Scientist: The target is ribose-5-phosphate isomerase from Clostridiaceae, possibly just one domain of it: MSIEEKYELIIRAICEVKGIEKDDIFTILKDNNCKYLLFLMMRKYKCNYTDRVKEKLNINNNRTINTNLKKAKEKFLINRDFRETYFEISNLVQNEIKKTGEKIS

The starting nanobody, numbered sequentially, is: QVQLVESGGGLVQAGGSLRLSCAASGSSFSILLTGWYRQAPGKQRELVAVIVPDIVTKYADSVEGRSTISSDNAKNTVYLQLSSLKPEDTAVYYCNAEVRDLIGSGGSEDYWGQGTQVTVSS

Modelled complex:
Amino acid sequence: MSIEEKYELIIRAICEVKGIEKDDIFTILKDNNCKYLLFLMMRKYKCNYTDRVKEKLNINNNRTINTNLKKAKEKFLINRDFRETYFEISNLVQNEIKKTGEKIS
Amino acid sequence: QVQLVESGGGLVQAGGSLRLSCAASGSSFSILLTGWYRQAPGKQRELVAVIVPDIVTKYADSVEGRSTISSDNAKNTVYLQLSSLKPEDTAVYYCNAEVRDLIGSGGSEDYWGQGTQVTVSS
């Protein structure tokens, strides 16, 4: 799977689970919980931050990535609904990968 | 259903070390988060350490620097290594896991082990 394919799959899975309009990245980035899920999923599936991905996510520097991951880990420890949502999204992504029979790189 | 079994407790001298194990067993489950708790006689149960494999660990202040939580995901087992043990570490140590049933409906549930006694003599 290309980086762009991983990115699109992650966005779609978040939208599906959270009830967000398909591919509405603006709503994801406006909601802290959705944004934290995005950064955790990007890390889990090794979806690298290419210049194109950074532009789509409105990321100006790597400090933003690290700050959001730190906050996401803190949220993960304290919030059960956040943990359940994370694993639900992860299951959707994994099921989609099974359908393609491809290994995530 | 899921069962949690703690092991590795015992009597140890102050300054010593113990490794506690929490093994999860059952069918068709996923563990979201595992925690170690302890309860001394007449006291409330308190958090010792928490692990989410590959994501995050956290320690109580009282054991930070003297403990290491780790996991073996293939064995569904979480370990708590305690070192530089003090008499105030004497307690029953409990494993808690937040578990999702992969076949059933609904969200996750908390499971508790029966506990393992740690006694630190001075």

Colleague: Every structure and outcome here is a prediction, and no binding has been measured.

Scientist: Round one makes the replacements V50Y and V56L in the nanobody's CDR2. Val50 grazes target Leu77, while Val56 rests against target Lys73 and Leu77. What happens?

Colleague: The modelled interaction gets much weaker, and no reliable pose emerges. Both side chains grow, so crowding near Leu77 is plausible. The starting design remains the running best.

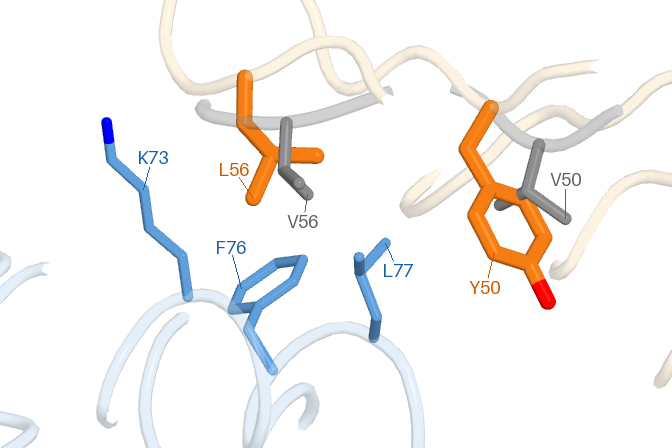
V50Y and V56L beside Lys73, Phe76 and Leu77, with old side chains gray, new ones orange and target residues blue. Dashes in these pictures mark polar contacts in a single prediction; the description keeps to bonds found in a majority of the models.

Scientist: What about G107Y and S108Q in CDR3? Gly107 brushes target Glu84, and Ser108 hydrogen-bonds to target Arg80 and Glu84.

Colleague: They weaken the modelled interaction and leave the pose uncertain. Serine's short reach may suit those bonds, though losing glycine's flexibility could also matter.

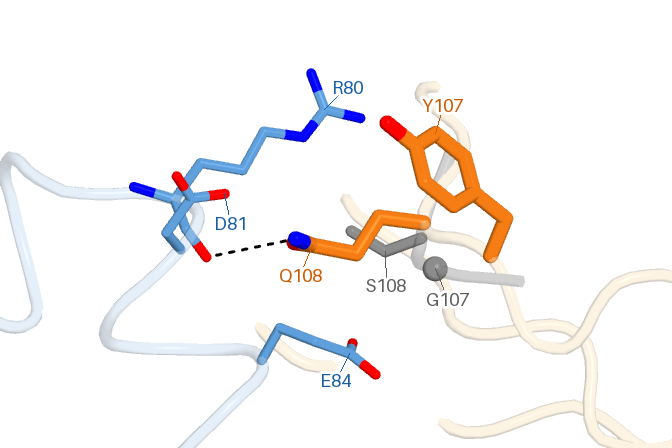
G107Y and S108Q near target Arg80, Asp81 and Glu84.

Scientist: Next come V56P and R100Y, changing the valine on target Lys73 and Leu77 and a CDR3 arginine just reaching target Glu84.

Colleague: The modelled interaction is far weaker, without a dependable pose. Proline may distort CDR2, but the tyrosine could share the blame.

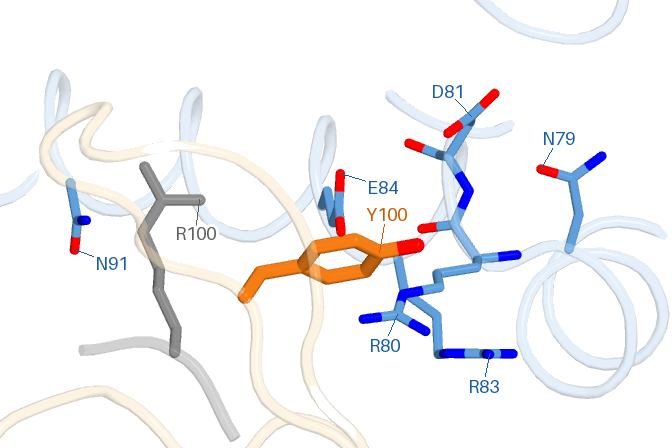
R100Y, laid onto the earlier pose, near target Arg80, Arg83 and Glu84.

Scientist: And V56M with R100N, at those same positions?

Colleague: Weaker in the model, again with no trustworthy pose. Leucine, proline and methionine at 56 have all accompanied losses, suggesting valine fits well, although none is tested alone.

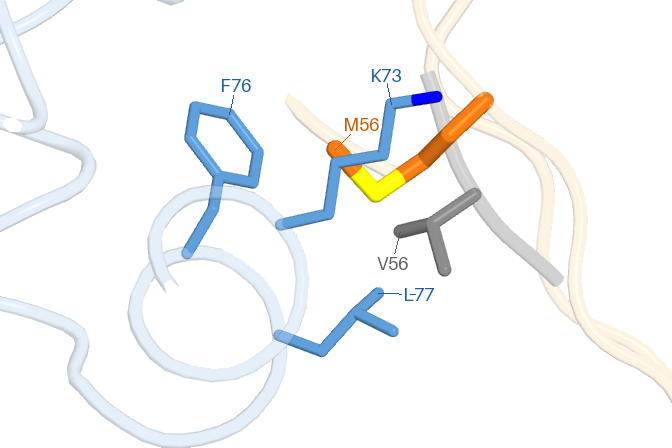
V56M beside target Lys73, Phe76 and Leu77.

Scientist: Round five brings S30I and L32Y to CDR1. Ser30 has no lasting contact, while Leu32 lies against target Arg83, Glu84 and Phe87.

Colleague: The modelled interaction gets stronger, making this the running best. Tyr32 keeps that packing and adds a hydrogen bond to Glu84, while Ile30 makes no lasting contact. The nanobody's Arg100 gains a salt bridge to Glu84, and its Ser108 stops packing there. The new polar contacts may help, but neither replacement can claim sole credit.

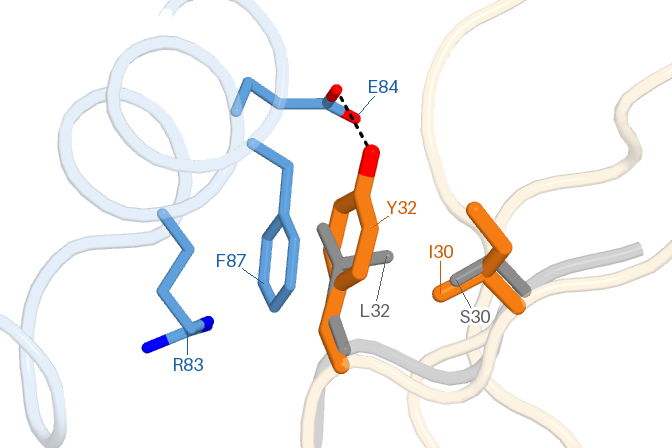
S30I and L32Y with target Arg83, Glu84 and Phe87.

Scientist: How do V52A and S105R fare? Val52 in CDR2 sits against target Phe76, and Ser105 in CDR3 has no regular partner.

Colleague: They give a much stronger modelled interaction, and both join the running best. Ala52 still meets Phe76, and Arg105 finds no partner, so the contacts don't explain the gain. Perhaps a smaller residue lets CDR2 settle more comfortably.

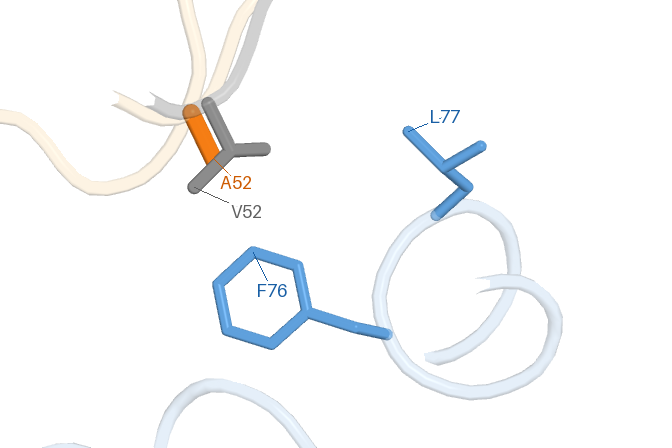
V52A beside target Phe76 and Leu77.

Scientist: Now I55R and G107N. Ile55 in CDR2 leans on target Phe76 and Tyr86, and Gly107 skims target Glu84.

Colleague: The modelled interaction weakens sharply, and the pose is unresolved. A charged arginine probably suits that aromatic patch poorly, though the asparagine may contribute.

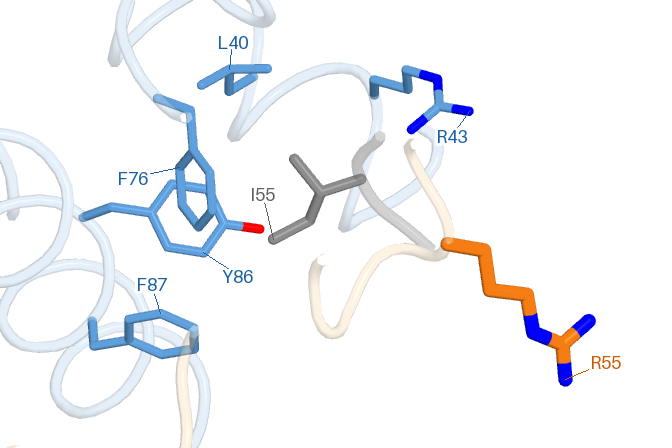
I55R, laid onto the earlier pose, among target Leu40, Arg43, Phe76, Tyr86 and Phe87.

Scientist: Suppose we take A52G and V56A, trimming the residue on target Phe76 and the one on target Lys73 and Leu77?

Colleague: The modelled interaction becomes far weaker. Ala56 keeps its partners, but Gly52 leaves Phe76 and only grazes Leu77. The pose shifts, and the nanobody's Tyr32 loses target Arg83 and Glu84. Some side-chain volume here probably holds the binder in register.

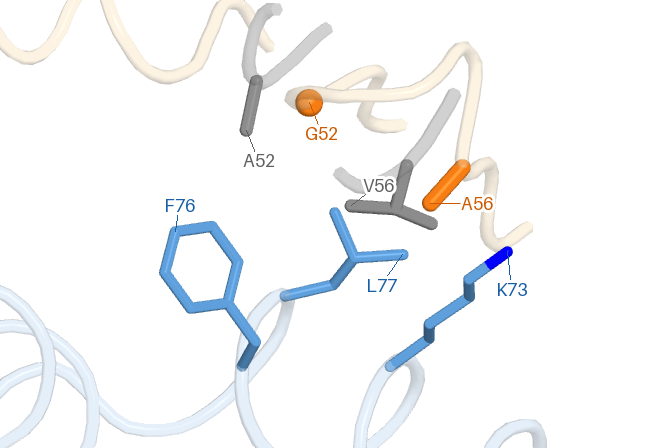
A52G and V56A with target Lys73, Phe76 and Leu77.

Scientist: Round nine pairs E98D with R100T in CDR3. Glu98 forms salt bridges with target Arg80 and Arg83, and Arg100 with target Glu84.

Colleague: A large weakening of the modelled interaction follows. Asp98 retains the bridges, but Thr100 loses contact. The nanobody also gives up Tyr32's hydrogen bond to Glu84 and Ser108's backbone bond to Arg80. The shorter side chains may strain this polar network even though the acidic charge survives.

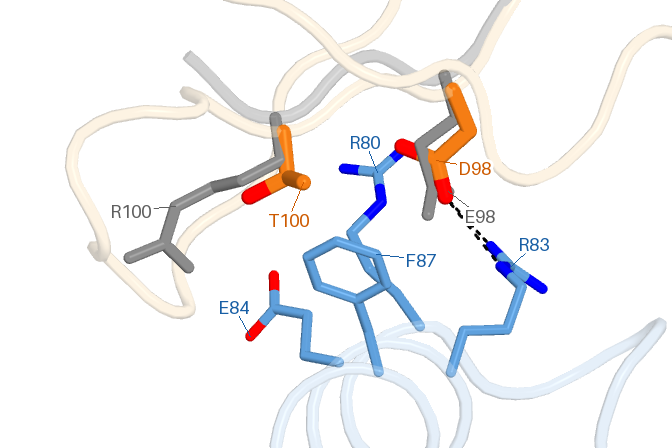
E98D and R100T near target Arg80, Arg83, Glu84 and Phe87.

Scientist: What of L33R and E98W? Leu33 in CDR1 nestles against target Arg83, one of the arginines that Glu98 bridges.

Colleague: The modelled interaction is much weaker, with no credible pose. Removing an acid and adding a positive charge beside the target's arginines is probably unfavorable, and tryptophan adds bulk.

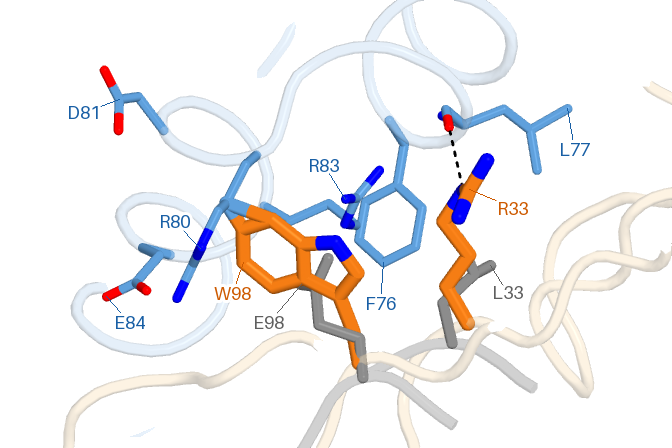
L33R and E98W near target Phe76, Leu77, Arg80 and Arg83.

Scientist: Then E109K and D110T in CDR3. Glu109 hardly reaches target Arg80, whereas Asp110 forms a salt bridge with it.

Colleague: The modelled interaction is essentially unchanged, so the running best stays. Neither new residue holds a target contact. That salt bridge seems dispensable, perhaps because the nanobody's Glu98 already pairs with Arg80.

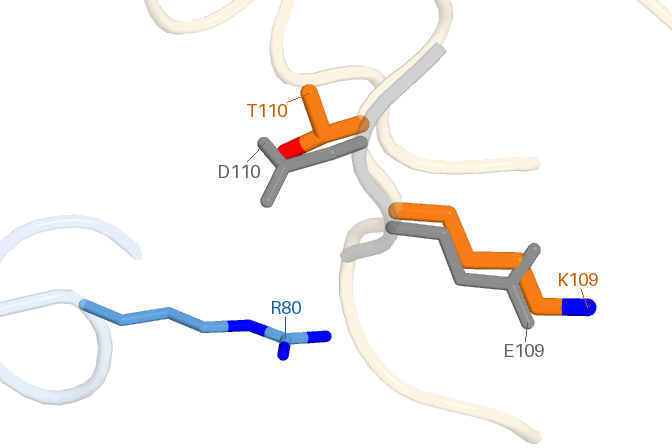
E109K and D110T near target Arg80.

Scientist: Round twelve tries L33I and I55S. Leu33 contacts target Arg83, and Ile55 contacts target Phe76 and Tyr86.

Colleague: These leave the modelled interaction far weaker. Both positions lose contact and the pose moves, breaking hydrogen bonds from the nanobody's Tyr32 and Asp54 to target Glu84 and Arg43, respectively. Serine likely cannot cover the aromatic patch, and isoleucine's branching may fit badly at 33.

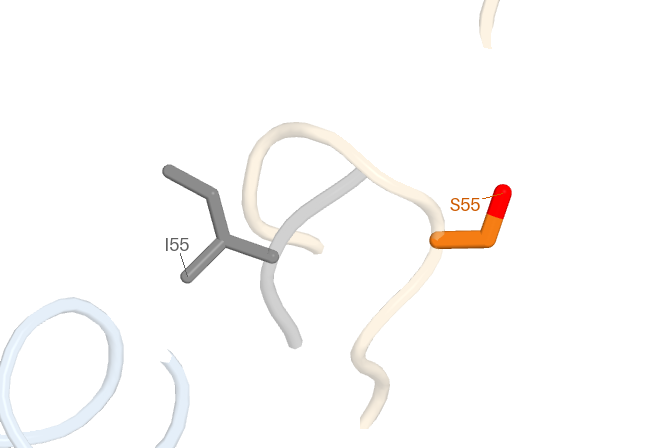
I55S, with the old binder laid onto the new pose and no target residue close enough to draw.

Scientist: And L33F with S108E? That changes the leucine on target Arg83 and the serine bonded to target Arg80 and Glu84.

Colleague: Much weaker, the model predicts. Phe33 reaches target Leu77 as well as Arg83, but Glu108 loses the hydrogen bonds and merely brushes Arg80. The nanobody's Glu98 also ends up close to Glu84. Lost bonds and repulsion between acids may outweigh the added packing.

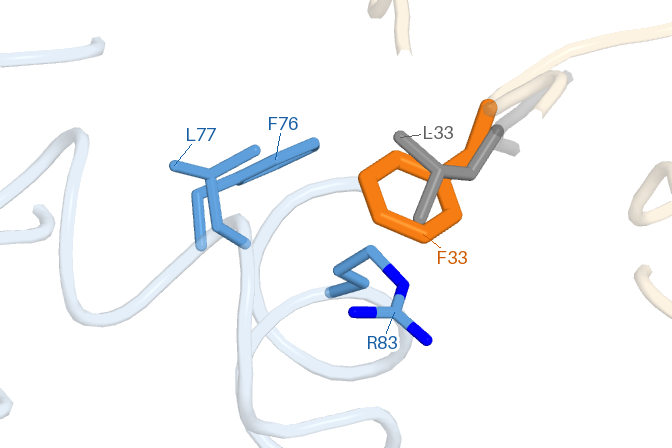
L33F beside target Phe76, Leu77 and Arg83.

Scientist: Next are D54F and S108R. Asp54 in CDR2 bonds through its backbone to target Arg43, and Ser108 holds target Arg80 and Glu84.

Colleague: The modelled interaction gets weaker. Phe54 loses contact. Arg108 bridges to target Asp81, bonds to Arg80's backbone and packs against Arg80 and Glu84, but it brings positive charges together. The new contacts apparently fail to compensate for what is lost.

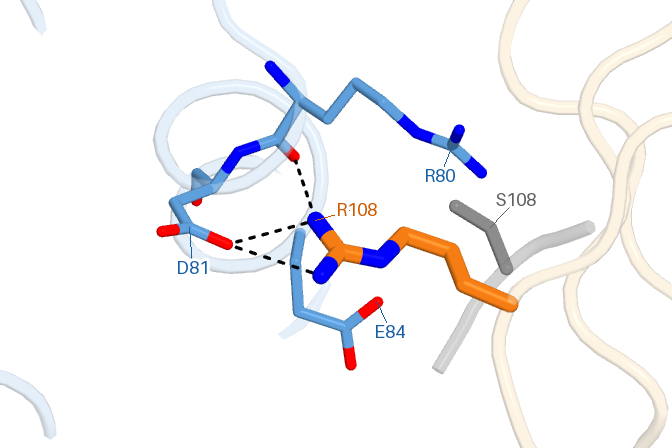
S108R among target Arg80, Asp81 and Glu84.

Scientist: What about Y32L and R100M? Tyr32 covers target Arg83, Glu84 and Phe87 and hydrogen-bonds to Glu84, which Arg100 also bridges.

Colleague: Little changes in the modelled interaction, and the running best stands. Leu32 keeps the packing, Met100 rests on Glu84, and the nanobody's Ile30 reaches Phe87. Packing can apparently stand in for those polar bonds, which cautions against crediting them for round five.

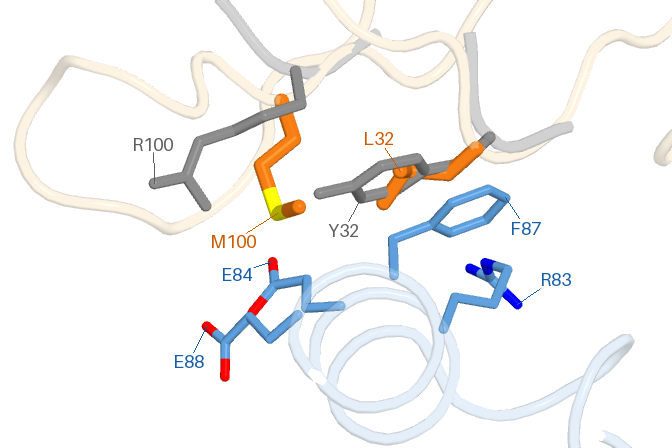
Y32L and R100M near target Arg83, Glu84, Phe87 and Glu88.

Scientist: Round sixteen has T34V and D110M. Thr34 in CDR1 has no stable target contact, and Asp110 pairs with target Arg80.

Colleague: The modelled interaction strengthens, and both enter the running best. Neither new residue contacts the target consistently, while the nanobody's Glu98 shifts its packing from Arg80 to target Arg83. The contacts offer no clear explanation, though Asp110's bridge again looks unnecessary.

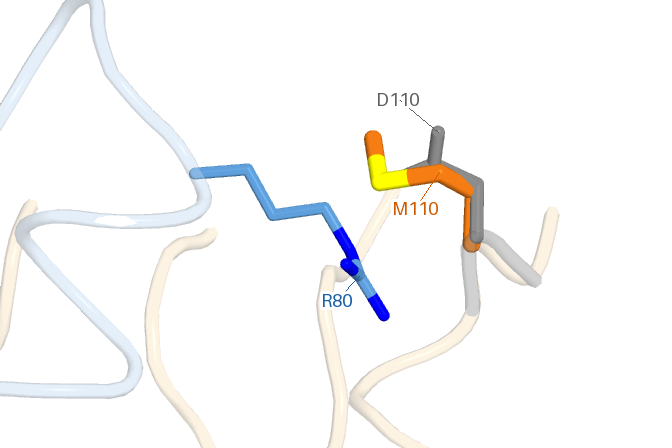
D110M near target Arg80.

Scientist: How about E98A and S108K? Glu98 bridges target Arg80 and Arg83, and Ser108 bonds to Arg80 and target Glu84.

Colleague: They make the modelled interaction far weaker. Ala98 loses contact, Lys108 only skims Arg80, and the nanobody's Tyr32 lets go of Glu84. Removing both sets of polar contacts probably loosens the hold on this charged stretch.

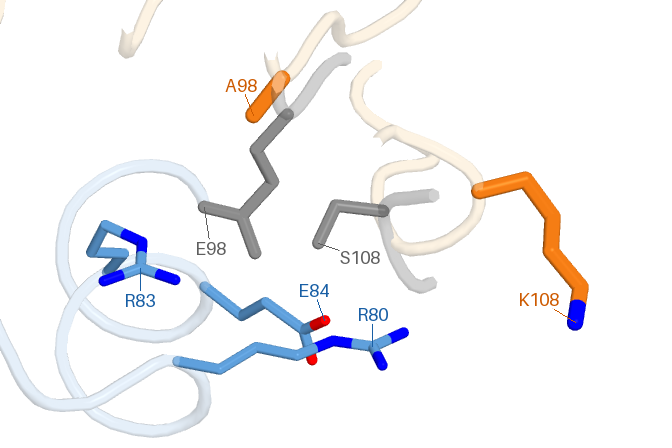
E98A and S108K with target Arg80, Arg83 and Glu84.

Scientist: Now K58R and R100K. Lys58 in CDR2 lies along target Leu77, and Arg100 pairs with target Glu84.

Colleague: The modelled interaction holds about level, so neither is adopted. Arg58 and Lys100 preserve those contacts, suggesting either long, basic side chain serves.

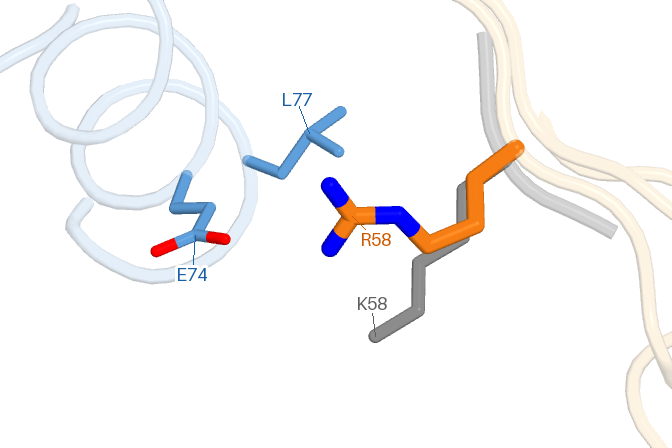
K58R near target Glu74 and Leu77.

Scientist: And I55T with E98G? Ile55 sits on target Phe76 and Tyr86, and Glu98 pairs with target Arg80 and Arg83.

Colleague: The result is a much weaker modelled interaction and no convincing pose. Threonine offers less nonpolar surface and glycine cannot form salt bridges, so either could be responsible.

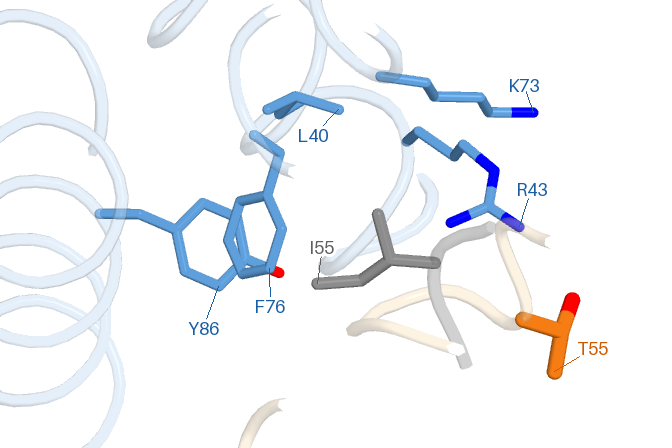
I55T, laid onto the earlier pose, near target Leu40, Arg43, Phe76 and Tyr86.

Scientist: Which design comes out best overall?

Colleague: The one from round sixteen, carrying S30I, L32Y, T34V, V52A, S105R and D110M. Its modelled interaction is much stronger than the start's, and its interface is predicted with confidence: QVQLVESGGGLVQAGGSLRLSCAASGSSFIIYLVGWYRQAPGKQRELVAVIAPDIVTKYADSVEGRSTISSDNAKNTVYLQLSSLKPEDTAVYYCNAEVRDLIGRGGSEMYWGQGTQVTVSS

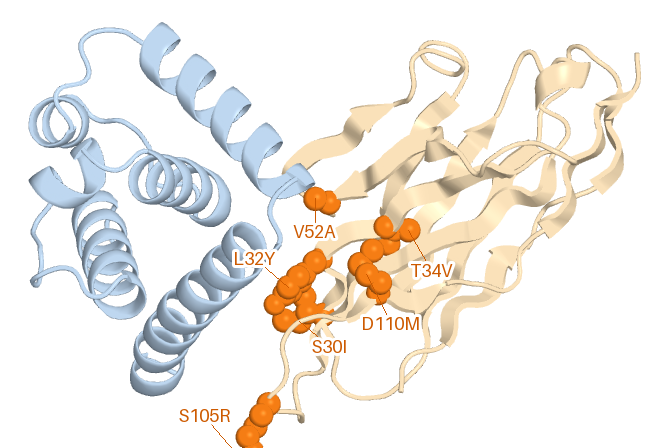
The final complex, with the target pale blue, the binder pale orange and side chains that differ from the start as orange spheres.

Scientist: So what does this target want from a binder?

Colleague: The predictions favor closely fitted nonpolar side chains on the target's Phe76, Leu77 and Tyr86, supplied by the nanobody's Leu33, Ala52, Ile55 and Val56. At 32, they accept tyrosine or leucine across target Arg83, Glu84 and Phe87. Against the target's charged stretch, they favor Glu98 bridging Arg80 and Arg83, and the small Ser108 bonding to Arg80 and Glu84.

Nanobody position 58 tolerates lysine or arginine, position 100 accepts arginine, lysine or methionine, and position 110 needs no acid. The predictions argue against polar residues at 55, resizing Val56, trimming 52 to glycine, enlarging Ser108, or replacing Leu33 or Glu98. Since replacements always come in pairs, each of these preferences remains an inference.